Mutations in a minibinder designed against gamma-glutamylcyclotransferase

The target is gamma-glutamylcyclotransferase from Alphaproteobacteria.

Target sequence: MKTIYIAYGSNLNHEQMAKRCPKASYIGSTILKGWRLIFKSVATIEKDIRKEVPVGVFEISDQCEKALDVYEDYPQLYDKHKLDINLNGKLVTAMTYVMVANYGIAPPSRKYFDVISDGYKNCSLDLDFLFEAKEHSIKADSGEGYESARWNN

Starting binder sequence: QDLDSLSDDERIDLLFELAKEMKDYIFEEKKSYRKERRRSKGKSGEKIQKALSALNEMAAAVHDAFDNHDIEKILELYKEYKKLAQ

All structures here are computed, and every gain, loss or neutral effect is an estimate rather than a measurement.

Step 1. Ala19Lys, in helix 1 of the binder, causes a large decrease in predicted affinity relative to the starting design. The alanine only grazes target Val70, and with lysine in its place the binder can no longer be positioned reliably on the target. A long, charged side chain probably cannot be accommodated so close to this nonpolar residue. The starting design remains the running best.

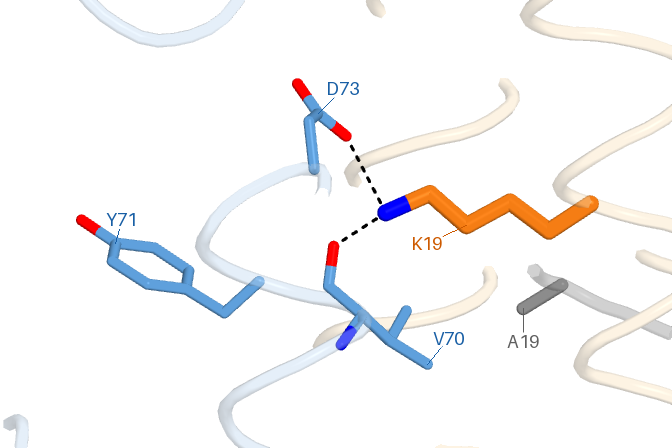
Ala19Lys near target Val70, Tyr71 and Asp73, with the old side chain in gray, the new one in orange and target residues in blue. These views use one predicted model apiece and draw its polar contacts as dashes; some don't hold up in repeat predictions, and the text doesn't count them.

Step 2. Phe27Gln, also in helix 1, is strongly disfavored by the calculation. The phenylalanine ring rests against Asp73, Gln76 and Leu77 in a target loop, whereas the glutamine variant yields no dependable model of the complex. The loss of a broad, flat surface against this loop is a plausible cause. Phe27 is kept.

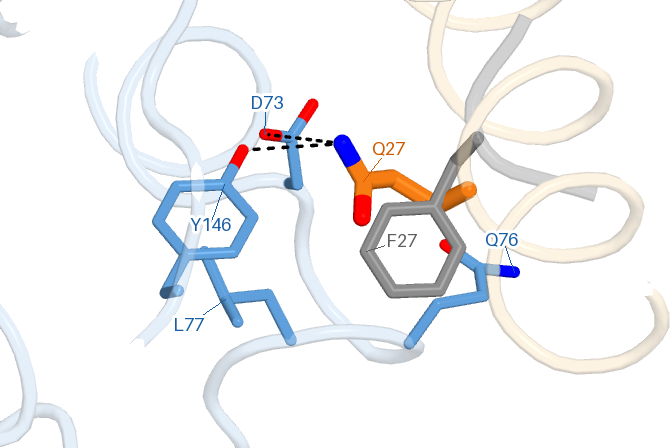
Phe27Gln with target Asp73, Gln76, Leu77 and Tyr146.

Step 3. With Lys20Glu in helix 1 and Asn56Trp in helix 2, the design is predicted to bind far worse. Binder Lys20 lies along target Asp69 and Val70 and donates a hydrogen bond to the backbone of target Tyr74, while Asn56 only brushes target Ala149. The double mutant has no well-defined placement. Glutamate cannot donate that bond and brings negative charge toward an acidic patch, and tryptophan may be too bulky, but the effects cannot be separated. Both mutations are discarded.

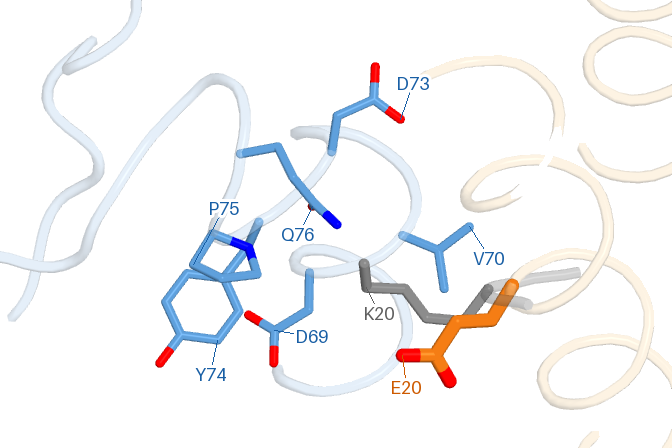
Lys20Glu with target Asp69, Val70, Asp73 and Tyr74.

Step 4. Phe27Leu scores far below the running best and is dropped. Leucine preserves nonpolar character, yet the binder again lacks a trustworthy position on the target. Taken with step 2, this suggests that hydrophobicity alone is insufficient, and that the target surface formed by Asp73, Gln76 and Leu77 needs the size or flat shape of the ring.

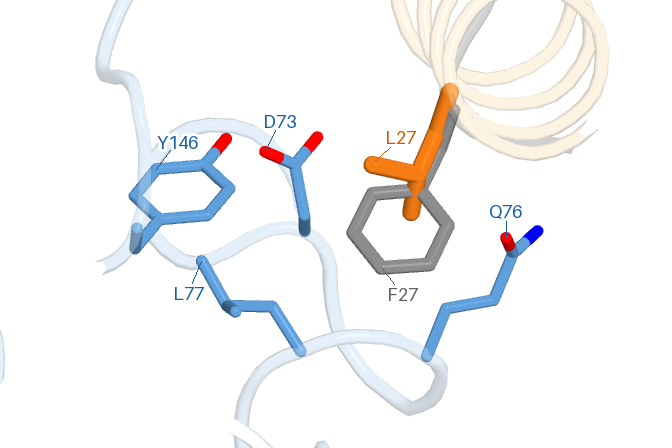
Phe27Leu with target Asp73, Gln76, Leu77 and Tyr146.

Step 5. Predicted affinity increases with Asn56Gln in helix 2. Asparagine makes only marginal contact with target Ala149, while glutamine sits firmly against it. The extra methylene group appears to provide the reach needed to meet this target loop while retaining a polar amide. This design becomes the running best.

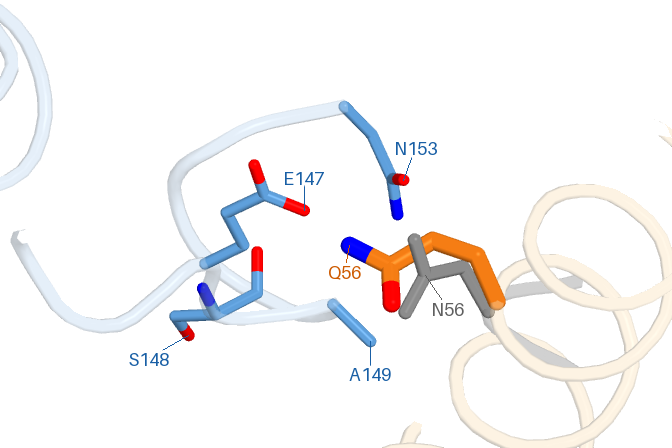
Asn56Gln with target Glu147, Ser148 and Ala149.

Step 6. His69Phe, in a binder loop, is predicted to be neutral. Histidine skims target Lys19, and phenylalanine skims both that residue and target Tyr71 without settling against either. Elsewhere, binder Lys20 loses contact with target Asp69, and binder Lys23 comes near the like charge of target Arg150. The more hydrophobic ring seems to bury too little surface to matter, and His69 stays.

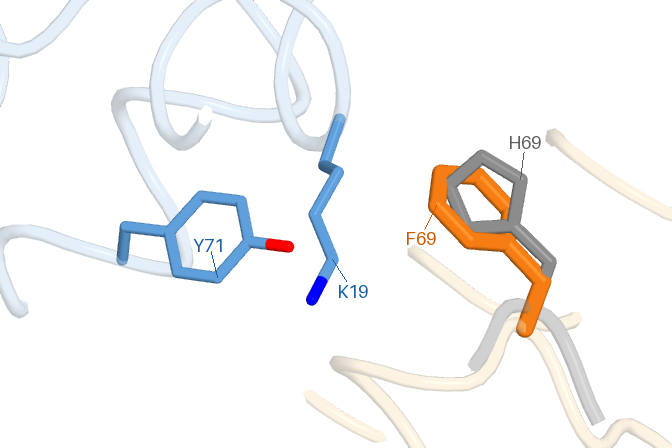
His69Phe with target Lys19 and Tyr71.

Step 7. The pair Phe16Leu and Lys30Glu, both in helix 1, is favored by the calculation. Phe16 contacts Gln63, Lys66 and Ala67 on a target helix, and the smaller leucine retains the latter two. Lys30 donates a hydrogen bond to the backbone of target Glu147, whereas glutamate has no persistent partner. Binder Asp9 also gains a backbone hydrogen bond to target Gln63. Leucine may let helix 1 sit more closely, but neither mutation is tested alone, so the gain belongs to the pair. Both enter the running best.

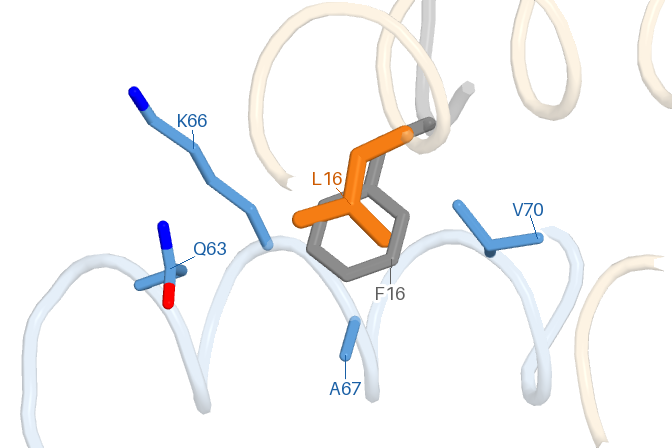
Phe16Leu with target Gln63, Lys66, Ala67 and Val70.

Step 8. Together, Lys23Ile and Arg37His in helix 1 are predicted to be highly deleterious. Binder Lys23 lies against target Val70, hydrogen bonds to its backbone and forms a salt bridge with target Asp73; isoleucine merely rests against Asp73. Arg37 forms a salt bridge with target Glu147, which the shorter, largely uncharged histidine does not maintain. Binder His63 gains a hydrogen bond to target Asp73, but binder Asp9, Lys20 and Asp24 lose contacts with target Gln63, Asp69 and Gln76, respectively. Either mutation could drive the decrease, and neither is kept.

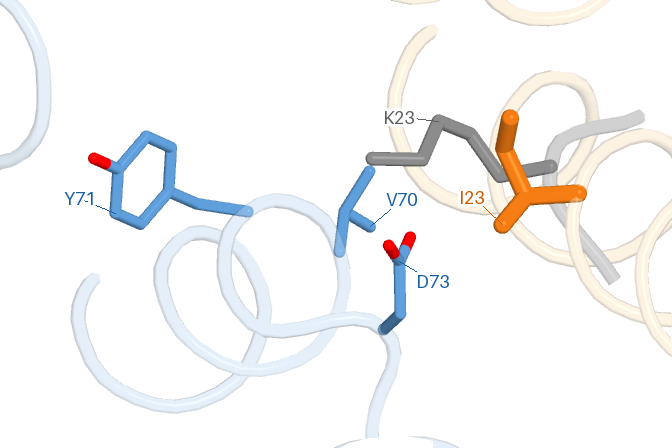
Lys23Ile with target Val70, Tyr71 and Asp73.

Step 9. Lys23Gly leaves predicted affinity essentially unchanged. Glycine gives up the binder lysine's contacts with target Val70 and its salt bridge to target Asp73, keeping only a faint contact with the latter. These interactions evidently contribute little net benefit. The decrease in step 8 therefore more likely reflects the loss of Arg37, a poor fit of the branched isoleucine, or both. The running best retains Lys23.

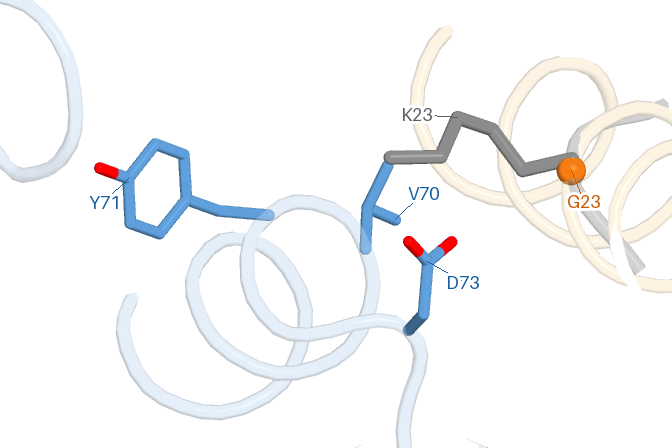
Lys23Gly with target Val70, Tyr71 and Asp73.

Step 10. Lys20Met produces a large drop in predicted affinity. Methionine still lies along target Asp69 and Val70, but it has no amino group to bond to the backbone of target Tyr74. Binder Lys23 shifts to bond with that backbone and with target Gln76, abandoning its hydrogen bond to Val70 and its salt bridge to Asp73. The bond from binder Asp9 to target Gln63 is also lost. Shape alone appears inadequate at position 20, and the lysine is kept.

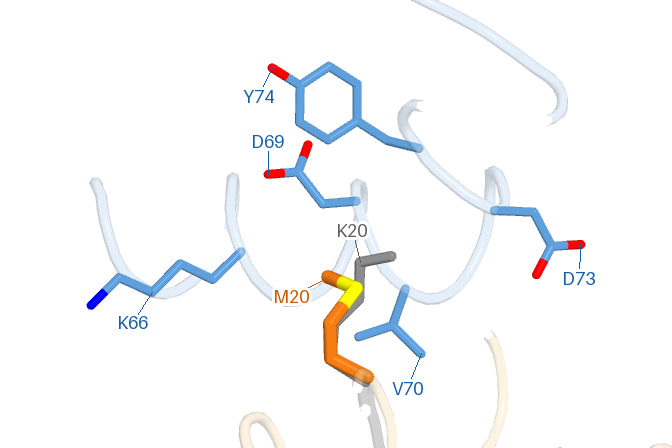
Lys20Met with target Asp69, Val70, Asp73 and Tyr74.

Step 11. Ile12Leu, early in helix 1, scores about level with the running best. Both isomers rest against target Gln63, and the only other change is that binder Lys23 approaches the positively charged target Arg150. This contact seems indifferent to where the aliphatic side chain branches. The mutation is not carried forward.

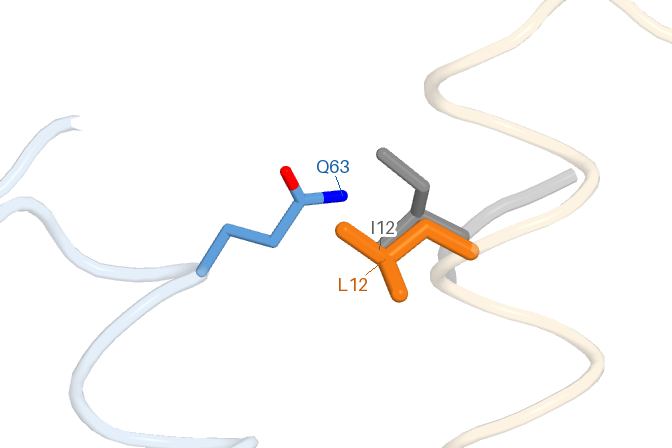
Ile12Leu with target Gln63.

Step 12. The Lys20Asn variant is predicted to bind much worse and is set aside. Asparagine can donate hydrogen bonds, but here it loses both target Asp69 and the Tyr74 backbone and scarcely reaches target Val70. As in step 10, binder Lys23 turns to Tyr74 at the expense of its own polar contacts, and binder Asp9 releases target Gln63. A new hydrogen bond from binder His63 to target Arg150 does not compensate. Position 20 apparently needs length as well as a donor, and perhaps the positive charge.

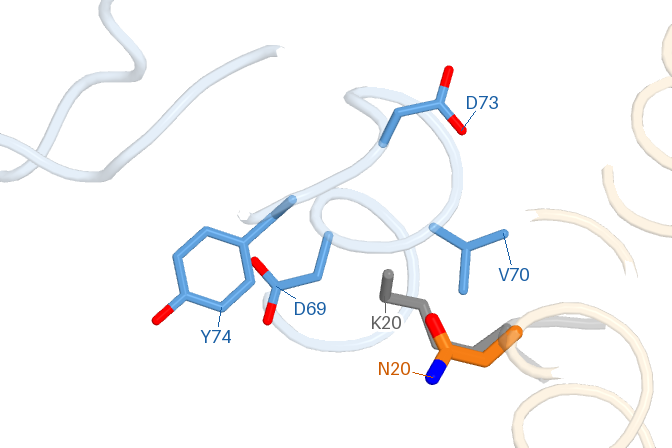
Lys20Asn with target Asp69, Val70, Asp73 and Tyr74.

Step 13. Glu28Leu in helix 1 has no appreciable effect on predicted affinity. Glutamate rests against target Gln76, leucine makes only slight contact with it, and binder Asp24 loses its hydrogen bond to the same residue. These particular contacts with Gln76 seem to carry little weight. Glu28 remains.

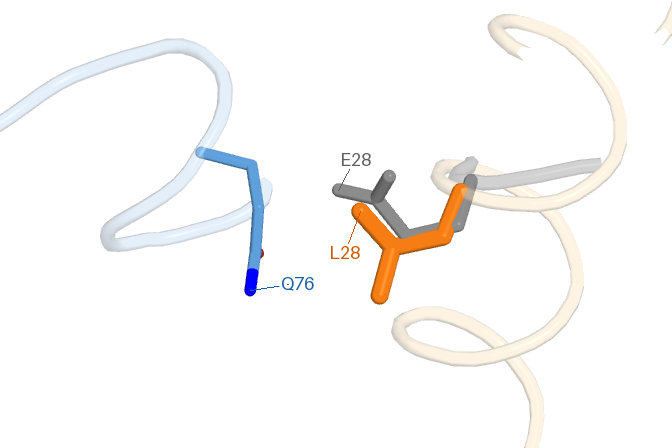
Glu28Leu with target Gln76.

Step 14. His63Asn in helix 2 is predicted to be beneficial. Histidine lies against target Arg150, and asparagine keeps that contact while adding a hydrogen bond. Its amide oxygen is a natural acceptor for the arginine's guanidinium group, which may explain the gain. Binder Leu16 also comes to rest on target Val70, although binder Lys23 now sits near the like charge of Arg150. The variant becomes the running best.

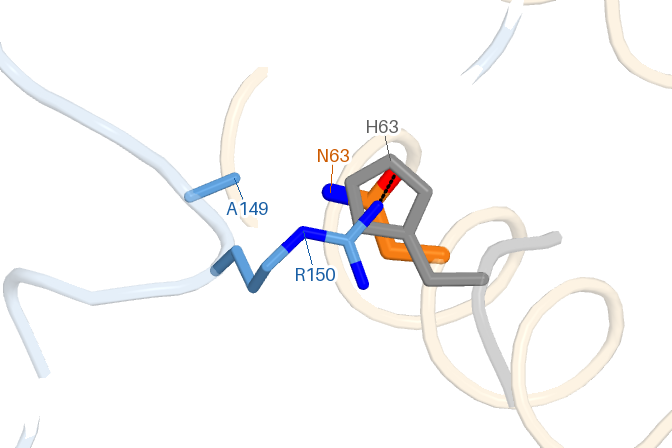
His63Asn with target Ala149 and Arg150.

Step 15. Glu28Asn is neither favored nor disfavored by the calculation. The shorter, uncharged asparagine reduces the contact with target Gln76 to a light touch, much as leucine does in step 13. Acidic, nonpolar and amide side chains thus perform alike, suggesting that binder position 28 is peripheral. The running best is unchanged.

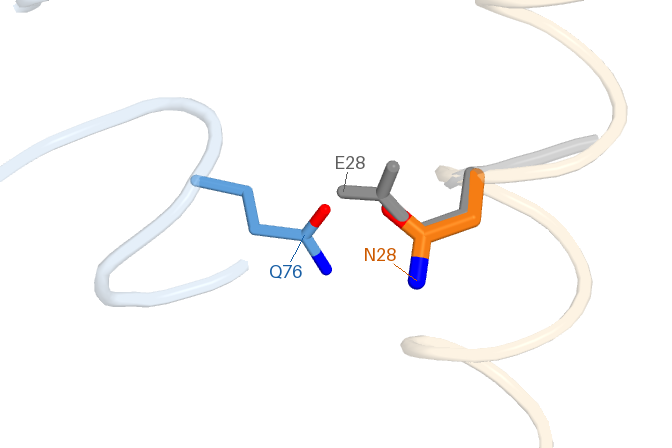
Glu28Asn with target Gln76.

Step 16. Predicted affinity decreases with Asn63Phe. The ring contacts target Tyr71 and Arg150, and binder Asp67 gains a hydrogen bond and close contact with Tyr71, but the hydrogen bond from position 63 to Arg150 disappears. Helix 1 also loses the bond from Asp9 to target Gln63 and the contact of Leu16 and hydrogen bond of Lys23 with target Val70. As the comparison with histidine also suggests, a small acceptor seems to suit this site better than a ring. Asn63 is retained.

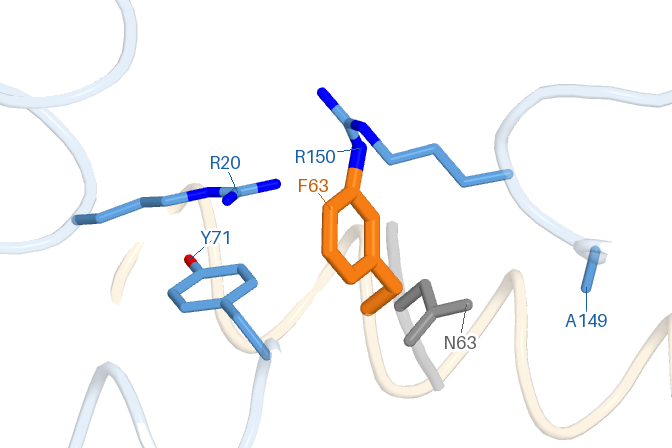
Asn63Phe with target Tyr71, Ala149 and Arg150.

Step 17. Asp24Ser combined with Glu30Lys, both in helix 1, is predicted to bind about as well as the running best. Asp24 sits at the fringe of target Tyr74 and Gln76, whereas Ser24 hydrogen bonds to Gln76, including through backbone. Glu30 has no stable partner, and the restored lysine only grazes target Tyr146 and Glu147. Binder Arg34 meanwhile loses its salt bridge to Glu147. The changes may offset one another or may each be minor. Neither mutation is adopted.

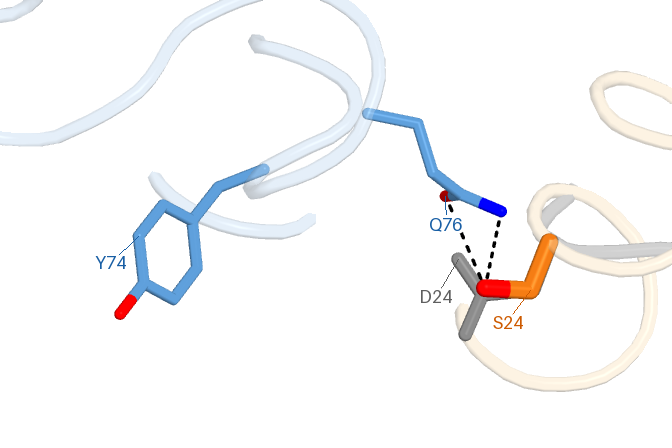
Asp24Ser with target Tyr74 and Gln76.

Step 18. Lys20Arg scores below the running best and is rejected. Arginine preserves the hydrogen bond to the backbone of target Tyr74 but loses the contact with target Val70, and binder Lys23 loses its bond to the Val70 backbone. The decrease is milder than with methionine or asparagine. This is consistent with a long, positive donor supplying part of what the site needs, and with the slimmer lysine fitting better against Val70.

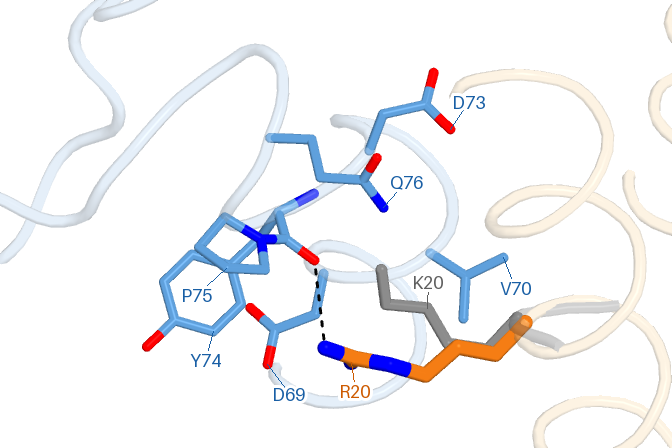
Lys20Arg with target Asp69, Val70, Asp73 and Tyr74.

Step 19. The calculation treats Lys23Arg as neutral. Arginine keeps the salt bridge to target Asp73 and gives up the contacts with target Val70, but it also avoids the lysine's close approach to target Arg150. Binder Leu16 loses contact with Val70, and binder Asn63 loses its hydrogen bond to Arg150. The contacts do not fully explain why these losses cost so little, and they caution against crediting that bond alone for step 14. Lys23 stays.

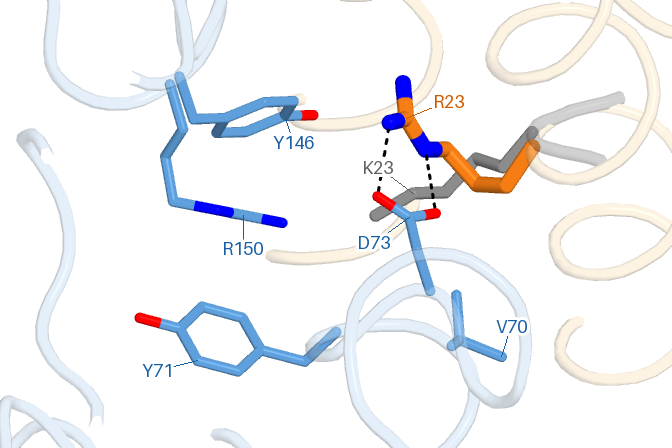
Lys23Arg with target Val70, Asp73 and Arg150.

The best design overall is the one from step 14, carrying Phe16Leu, Lys30Glu, Asn56Gln and His63Asn. It is predicted to bind far better than the starting design, and its interface is modelled with confidence.

Final binder sequence: QDLDSLSDDERIDLLLELAKEMKDYIFEEEKSYRKERRRSKGKSGEKIQKALSALQEMAAAVNDAFDNHDIEKILELYKEYKKLAQ

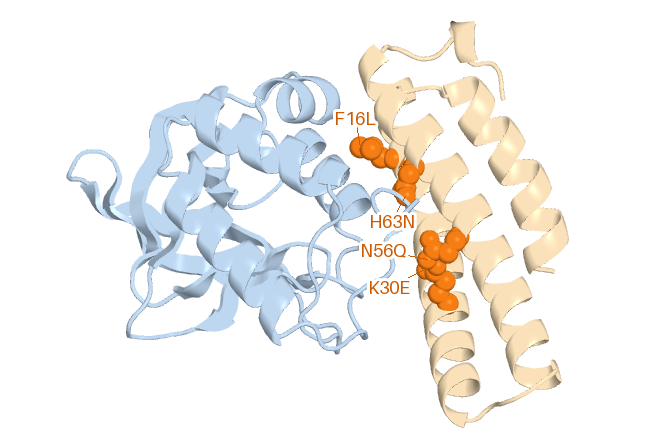
The whole final complex, with the target in pale blue, the binder in pale orange and the side chains that differ from the start as orange spheres.

Against this target, the predictions favor a binder anchored through helix 1 at positions 20 and 27. Position 20 is best served by lysine, which lies along target Val70 and donates a hydrogen bond to the Tyr74 backbone. Position 27 is best served by phenylalanine, whose ring covers target Asp73, Gln76 and Leu77. Every replacement tried at either position lowers predicted affinity. Binder Leu16 adds nonpolar contact with target Lys66, Ala67 and Val70, although its benefit is seen only together with Glu30. Binder Phe66, which is never varied, covers target Ala67, Val70 and Tyr71.

At the target loop spanning Glu147 to Arg150, the calculation favors amides of suitable length on helix 2. In the final model, binder Gln56 lies against target Ala149 and hydrogen bonds to the backbone of Glu147 and Ala149, while binder Asn63 hydrogen bonds to target Arg150. Salt bridges from binder Arg34 and Arg37 to Glu147, and from binder Asp67 to Arg150, complement this loop, but their individual contributions are not isolated.

The predictions argue against lysine in place of binder Ala19, a smaller nonaromatic residue at 27, anything tried other than lysine at 20, phenylalanine at 63, and the combination of Ile23 with His37. They tolerate leucine at binder position 12, glycine or arginine at 23, leucine or asparagine at 28 and phenylalanine at 69, none of which improves predicted affinity.